The target is a DUF2383 domain-containing protein from Alphaproteobacteria.

Target sequence: MTTTNFSQLLLVALDDLREGRRSLACRMQKVAVATNDAVTRETFRTLITRSNEEANILGQMLGDPDGKPNLWANGIMDDALRDVASTAQGRVRDVAVIGAIRKFLAADIVSLETAIALDQYEGAAKNQALNAFRQQARDTDHLLRERLAELTRSLAGE

Starting binder sequence: MSDDDEKTEKILVAVIAPLSFLGIKLAFLASAGEKDSKEFKKALKLFEKYLKIAKKLAKKSPSGKKIVKSQAKQVKSILKS

The predicted pose of the binder on its target:
């Protein structure tokens, strides 16, 4: 069945956001336990809890428990787990997984902005919630960006 | 960053989690037209409690201050809508 209007596309976008959160929450524990930097590890654990809650809210918006796989989310989390498997524990792994999760957040922010625009066109009923999700993603990215800078300062200039 | 500062930063991140959750919940309830509900009022009261704690923890954390301000601004915007 072809998506032919913005109302249908909004439902697709919301499902994609929900399934991305489910993919991250399901697989992020392995990334978090492998992370050496305590601030980064706590940020990842917080992201698990938040992603589960946001997925629940998106499910309530959709009214449908079933979803389709989020291909970009699965691919990015596959890369993150590969980074865990292929790096030595410590700052090298921490930097690798920060980069991977920041890619997830960047893609998610793009997806959120699309959903927000569609929702605005459709009457803005979900806009406050979607904007909150976007801000949470931006804040998490900011934390991780600052940790990346801190972790690489020692590597670069010692 | 000292060991004490990193420990404070970790605790701050852990306190930001309930702020984030409550902010999301307030946004969802507002979208649903439930700003006058008992659930909204209860969540707002808890949000304000955690916000005070997070502000104290963030005193020496520039990134923490930015996030705490962002959380407060988001909820303030919800209340005005």

All structures and binding effects described here come from computation, not measurement.

The first design puts alanine in place of the binder's Phe21, asparagine in place of Ile24, leucine in place of Ser31 and tyrosine in place of Gln71, and appears highly detrimental to predicted binding. Originally, Phe21 lies against target Glu53, and Ile24 sits among target Arg50, Glu54, Phe133 and Gln136. Ser31 hydrogen-bonds with target Gln128 and Ala129, and Gln71 with target Gln136 and Asp139. The mutant cannot be placed reliably on the target, and no single mutation can be blamed.

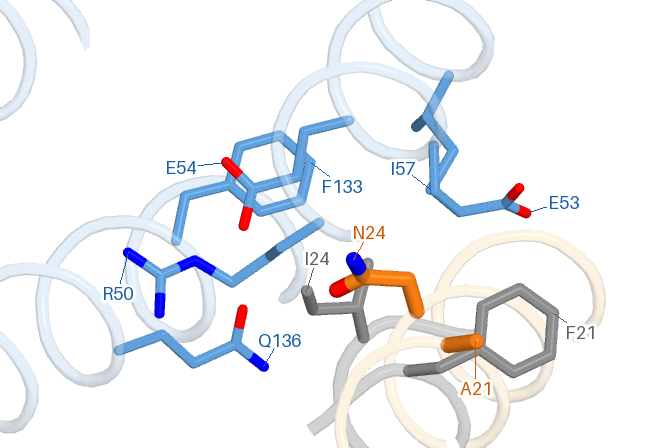
Asparagine in place of Ile24 and alanine in place of Phe21, near target Arg50, Glu53 and Phe133, with old side chains gray, new ones orange and target residues blue. Here and below, any dashes link polar atoms that lie close in one sampled model; the text goes by what most predictions agree on, which may be fewer bonds.

Once threonine is introduced in place of Ser20, the starting binder is predicted to become much weaker. The hydrogen bond to target Gln136 gives way to simple packing, and binder Gln71 loses its bond to target Asp139. The added methyl group may crowd this polar cluster.

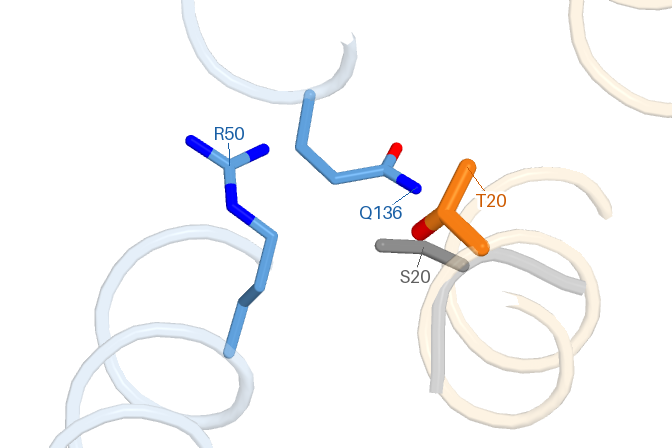
Threonine in place of Ser20, near target Arg50 and Gln136.

Per the model, valine in place of Ile24 probably leaves recognition of the target intact. The shorter side chain still meets target Phe133 and Gln136 but lets go of Arg50 and Glu54, suggesting that those last contacts are dispensable. The starting binder remains the best design so far.

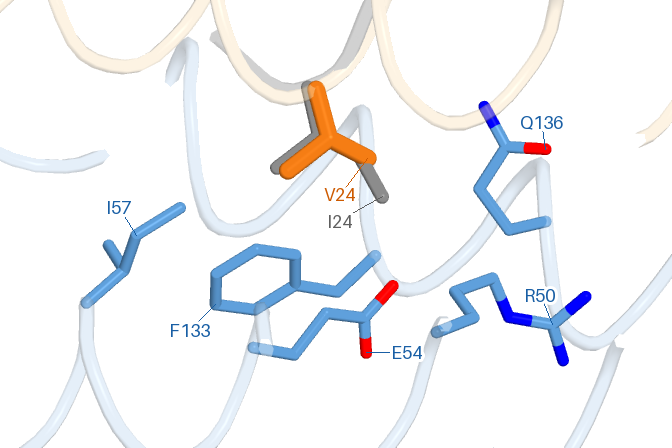
Valine in place of Ile24, near target Arg50, Glu54, Phe133 and Gln136.

Isoleucine in place of Ala30 seems to hurt predicted binding. Alanine only grazes target Gln128 and isoleucine finds no lasting partner, so the contacts do not explain the loss.

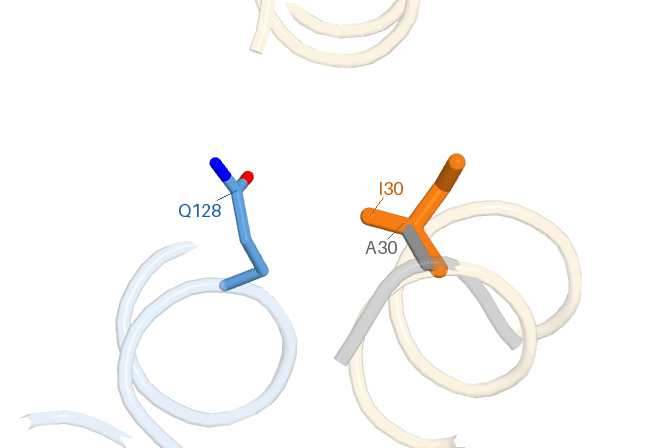
Isoleucine in place of Ala30, near target Gln128.

Tryptophan in place of Ile24 appears highly detrimental to modelled binding. No dependable bound arrangement emerges. The space that isoleucine fills between target Arg50, Glu54, Phe133 and Gln136 is plausibly too small for an indole ring.

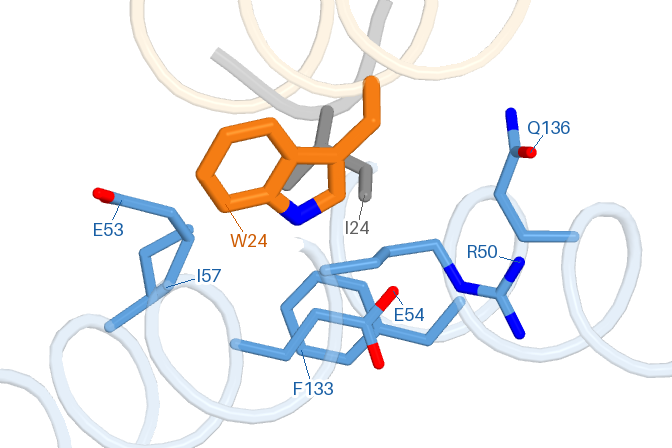
Tryptophan in place of Ile24, near target Arg50, Glu54, Phe133 and Gln136.

With valine in place of Lys10, the binder is predicted to become tighter. Lysine, on the first helix, touches target Glu42 but brings its positive charge near target Arg41. Valine keeps the Glu42 contact and adds target Ala38 and Val39, so it likely trades repulsion for hydrophobic packing. This becomes the best design so far.

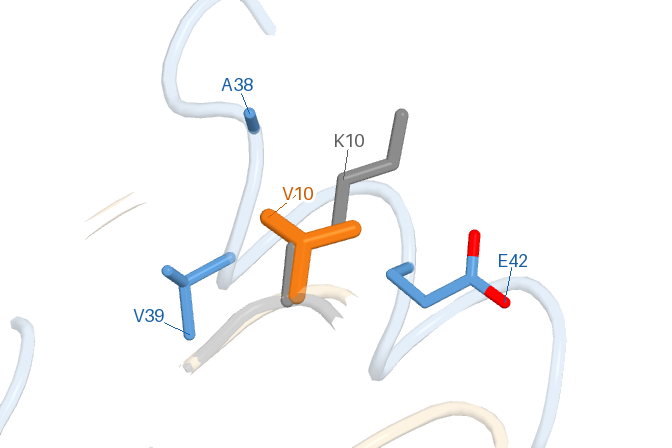
Valine in place of Lys10, near target Ala38, Val39 and Glu42.

Per the model, arginine in place of Gln74 probably impairs recognition. Either residue rests on target Ala132 from the third helix, but contacts shift on the first. Binder Ser31 loses its hydrogen bonds to target Gln128 and Ala129, and binder Ile24 leaves target Arg50. New packing of binder Ala27 on target Gln128 and binder Phe28 on target Met61 apparently does not compensate.

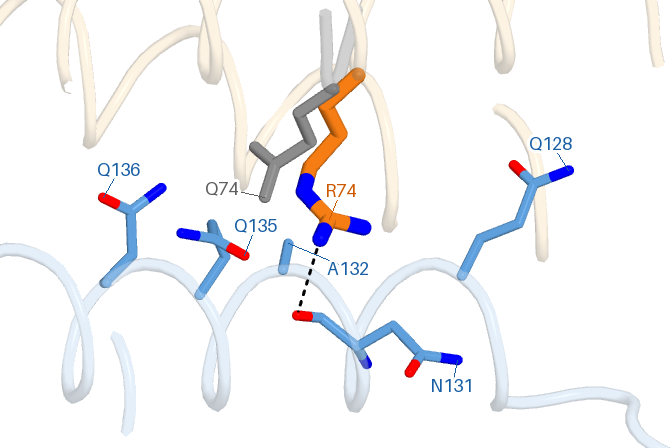
Arginine in place of Gln74, near target Gln128, Ala132 and Gln135.

Leucine in place of Phe21 seems to help predicted binding. Where the ring meets only target Glu53, leucine also reaches Thr49 and Arg50, perhaps fitting this helical surface more closely. Binder Ile24 shifts from target Arg50 toward Glu53 and Ile57, and binder Ile67 gains target His142. The improvement comes although binder Ser20 loses its hydrogen bond to target Gln136. Leu21 is carried forward with Val10.

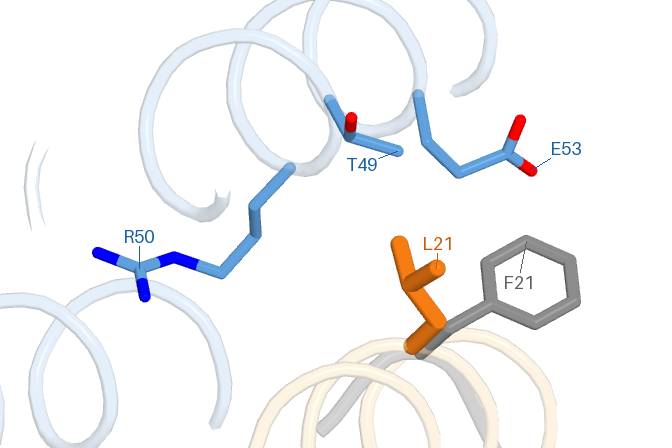
Leucine in place of Phe21, near target Thr49, Arg50 and Glu53.

Serine in place of Ala14, leucine in place of both Ala17 and Phe28, and threonine in place of Ser81 together appear inconsequential for predicted binding. Leu17 takes over target Thr49 from binder Leu21, Ser14 loosens the contact with target Glu42, and Leu28 gives up target Gln60. Thr81 preserves a hydrogen bond to target Gln128. Gains and losses may cancel, and the set is not kept.

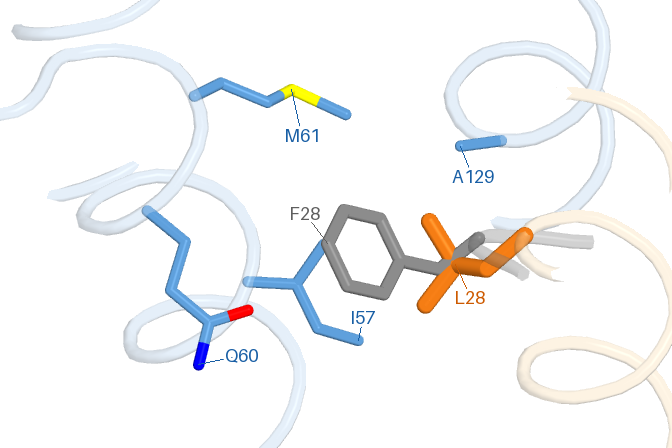
Leucine in place of Phe28, near target Ile57, Gln60 and Met61.

Once isoleucine is introduced in place of Val13, the modelled binder becomes neither tighter nor weaker. The side chain stays on target Glu42 and exchanges Thr43 for Leu143, apparently an even trade. Valine stays.

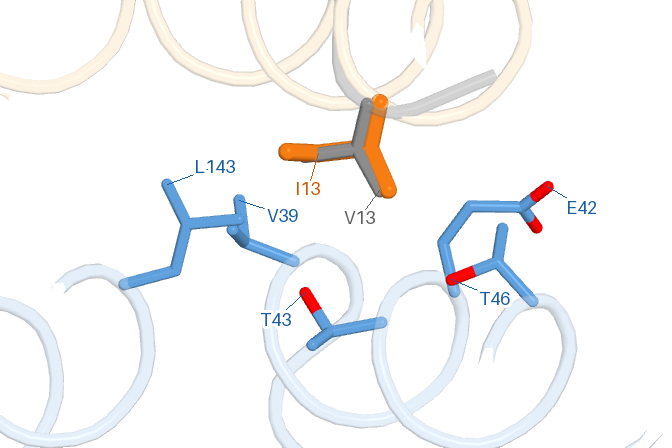
Isoleucine in place of Val13, near target Glu42, Thr43 and Leu143.

The next design has lysine in place of Ala14, leucine in place of Ala17, alanine in place of Gly23 and leucine in place of Gln74, and per the model it probably enhances recognition. Lys14 keeps the contact with the oppositely charged target Glu42, and Leu17 extends from target Thr46 to Thr49, which binder Leu21 releases. Ala23 brushes target Gln136, where glycine has no stable contact, and may steady the helix. Leu74 offers target Ala132 a nonpolar neighbor instead of an amide. The credit cannot be divided, and all four mutations enter the best design so far.

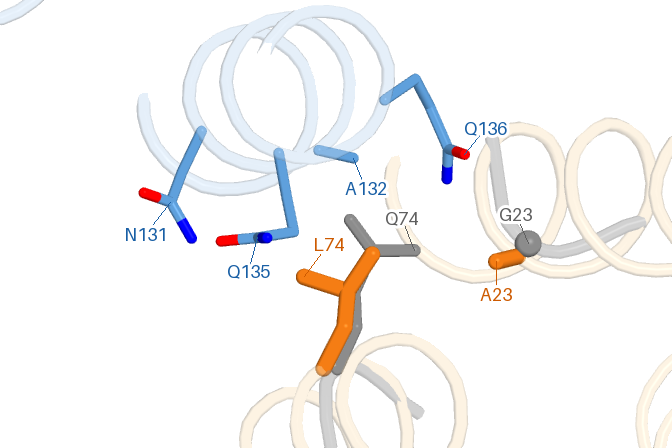
Leucine in place of Gln74 and alanine in place of Gly23, near target Ala132 and Gln136.

Methionine in place of Phe28 seems binding-neutral in the prediction. The ring covers target Ile57, Gln60 and Met61, whereas methionine touches Ile57 and Ala129. A hydrophobic contact with Ile57 may be enough here. Phenylalanine is retained.

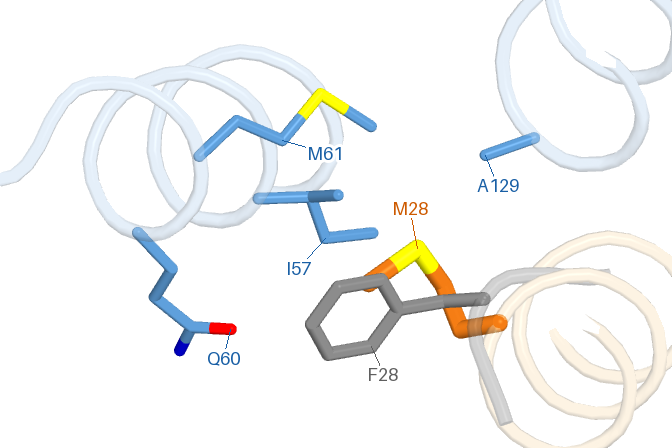
Methionine in place of Phe28, near target Ile57, Met61 and Ala129.

Alanine in place of both Leu17 and Ile24, glycine in place of Ala23 and serine in place of Leu74 together appear highly detrimental to computed binding. Every side chain shrinks: Ala17 loses target Thr49, Ala24 retains only target Phe133, and Gly23 and Ser74 have no lasting partners. Binder Ser70 and Gln71 also lose their hydrogen bonds to target Asp139, and Gln71 its bond to target Gln136. The packing may help hold these polar groups in position.

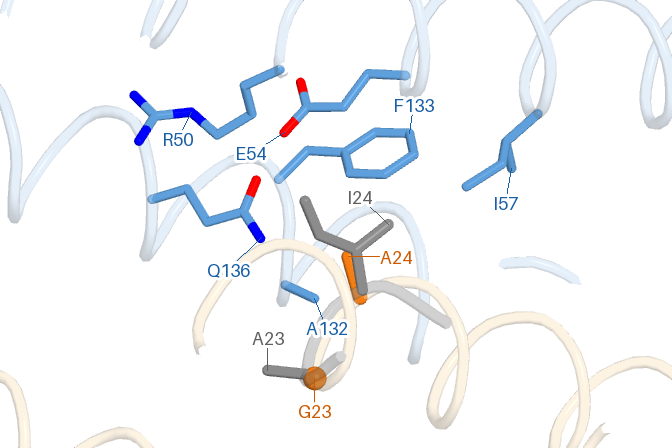
Alanine in place of Ile24 and glycine in place of Ala23, near target Arg50, Phe133 and Gln136.

With glutamate in place of Met1, tyrosine in place of Glu9, alanine in place of Ser20 and threonine in place of Ser31, predicted binding becomes neither tighter nor weaker. Position 1 trades a backbone hydrogen bond to target Glu150 for a salt bridge with target Arg147, while bringing a like charge near Glu150. Tyr9 still touches target Val39, and Thr31 still bonds to the backbone of target Ala129. Ala20, like serine by now, only skims the target. None is carried forward.

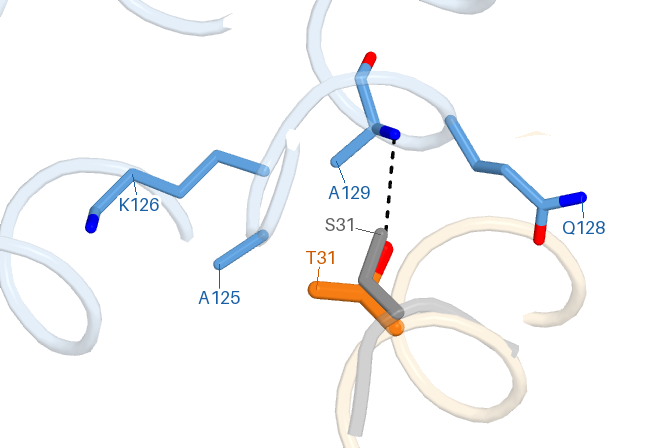
Threonine in place of Ser31, near target Gln128 and Ala129.

Isoleucine in place of Val13, tried again on the best design so far, probably leaves modelled recognition intact. It again swaps target Thr43 for Leu143, and an added contact between binder Ile67 and target His142 brings no evident benefit.

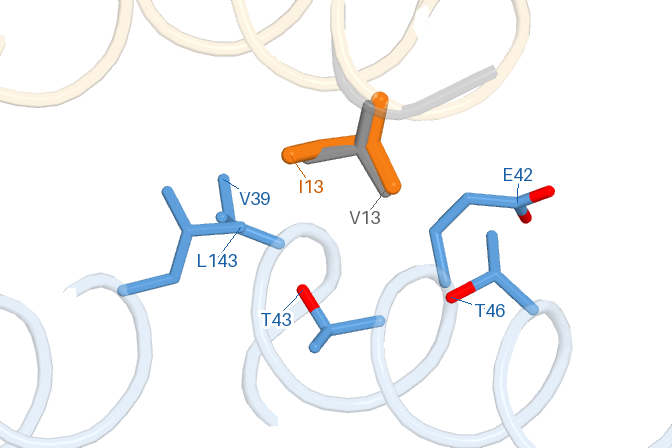
Isoleucine in place of Val13, near target Glu42, Thr43 and Leu143.

A design with glycine in place of Leu17, glutamine in place of Ala32, alanine in place of Ser63 and valine in place of Ile67 seems neutral for predicted binding. Ala63 still meets target Glu146, Val67 still meets target Asp139 and Leu143, and position 32 stays out of contact. Gly17 largely withdraws from the target, but binder Leu21 recovers target Thr49, which may cushion the loss. The set is not adopted.

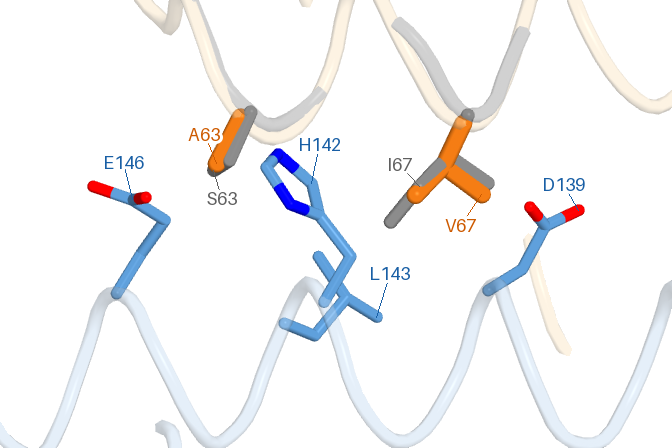
Valine in place of Ile67 and alanine in place of Ser63, near target Asp139, Leu143 and Glu146.

Glutamine in place of Lys14 appears inconsequential for computed binding. It stays against target Glu42 and adds a hydrogen bond to it, so a positive charge seems unnecessary here. Lysine remains.

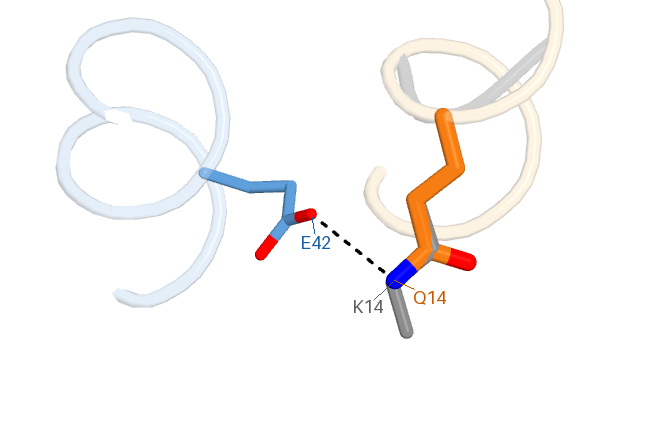
Glutamine in place of Lys14, near target Glu42.

Once the binder has aspartate in place of Glu9, tyrosine in place of Ile24, histidine in place of Ala27 and leucine in place of Gln71, it is predicted to become much weaker. Tyr24 hydrogen-bonds to target Glu54 but leaves Arg50 and Gln136. His27 adds target Ala129, while Asp9 nearly loses target Val39. Leu71 cannot make glutamine's hydrogen bonds to target Gln136 and Asp139. That loss and the bulk at position 24 are plausible causes, though neither is isolated.

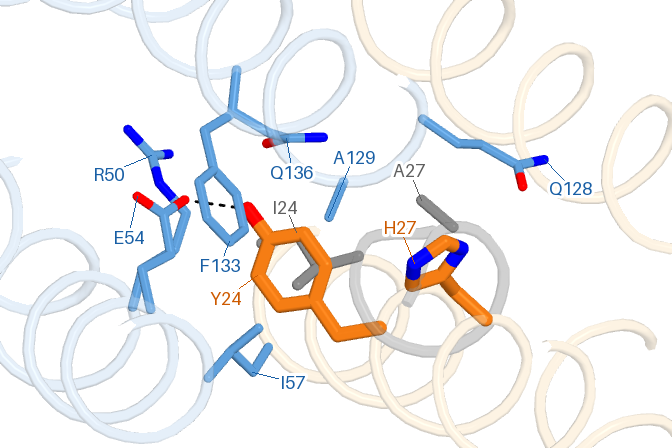
Tyrosine in place of Ile24 and histidine in place of Ala27, near target Glu54, Gln128 and Phe133.

Per the model, phenylalanine in place of Met1, tyrosine in place of Glu6, valine in place of Ile67 and alanine in place of Ser77 probably leave recognition intact. Tyr6 replaces a like-charge approach to target Asp37 with a hydrogen bond, bonds to the backbone of target Ala38 and lies along Asp37 to Val39. Phe1 loses the backbone bond to target Glu150, perhaps offsetting this. Val67 keeps isoleucine's partners, and Ala77 gives up only a faint touch on target Gln128. These mutations are not kept.

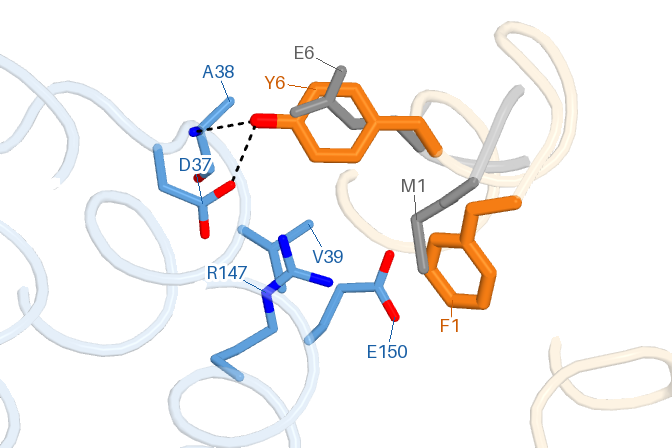
Tyrosine in place of Glu6 and phenylalanine in place of Met1, near target Asp37, Ala38 and Arg147.

The best design overall carries Val10, Lys14, Leu17, Leu21, Ala23 and Leu74. It is predicted to bind far better than the starting binder, and its interface is modelled with confidence.

Final binder sequence: MSDDDEKTEVILVKVILPLSLLAIKLAFLASAGEKDSKEFKKALKLFEKYLKIAKKLAKKSPSGKKIVKSQAKLVKSILKS

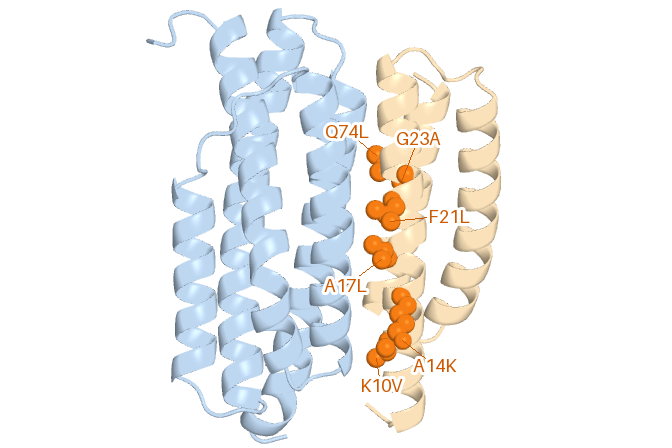
The final complex, with the target pale blue, the binder pale orange and side chains that differ from the start as orange spheres.

The predictions favor moderately sized aliphatic side chains along the binder's first helix. The clearest gains are valine at position 10, against target Ala38 and Val39, and leucine at 21, against target Arg50 and Glu53. Position 24 suits isoleucine or valine beside target Phe133 and Gln136. On the third helix, the predictions favor keeping Ser70 and Gln71 hydrogen-bonded to the target patch of Gln135, Gln136 and Asp139. Binder Lys14, Leu17, Ala23 and Leu74 are supported only as a group, while positions 13, 28 and 67 tolerate other hydrophobic residues.

The predictions disfavor lysine at binder position 10, threonine at 20, tryptophan at 24, isoleucine at 30 and arginine at 74. Alanine, asparagine or tyrosine at 24 and replacement of Gln71 also look best avoided, although that evidence comes only from combined mutations.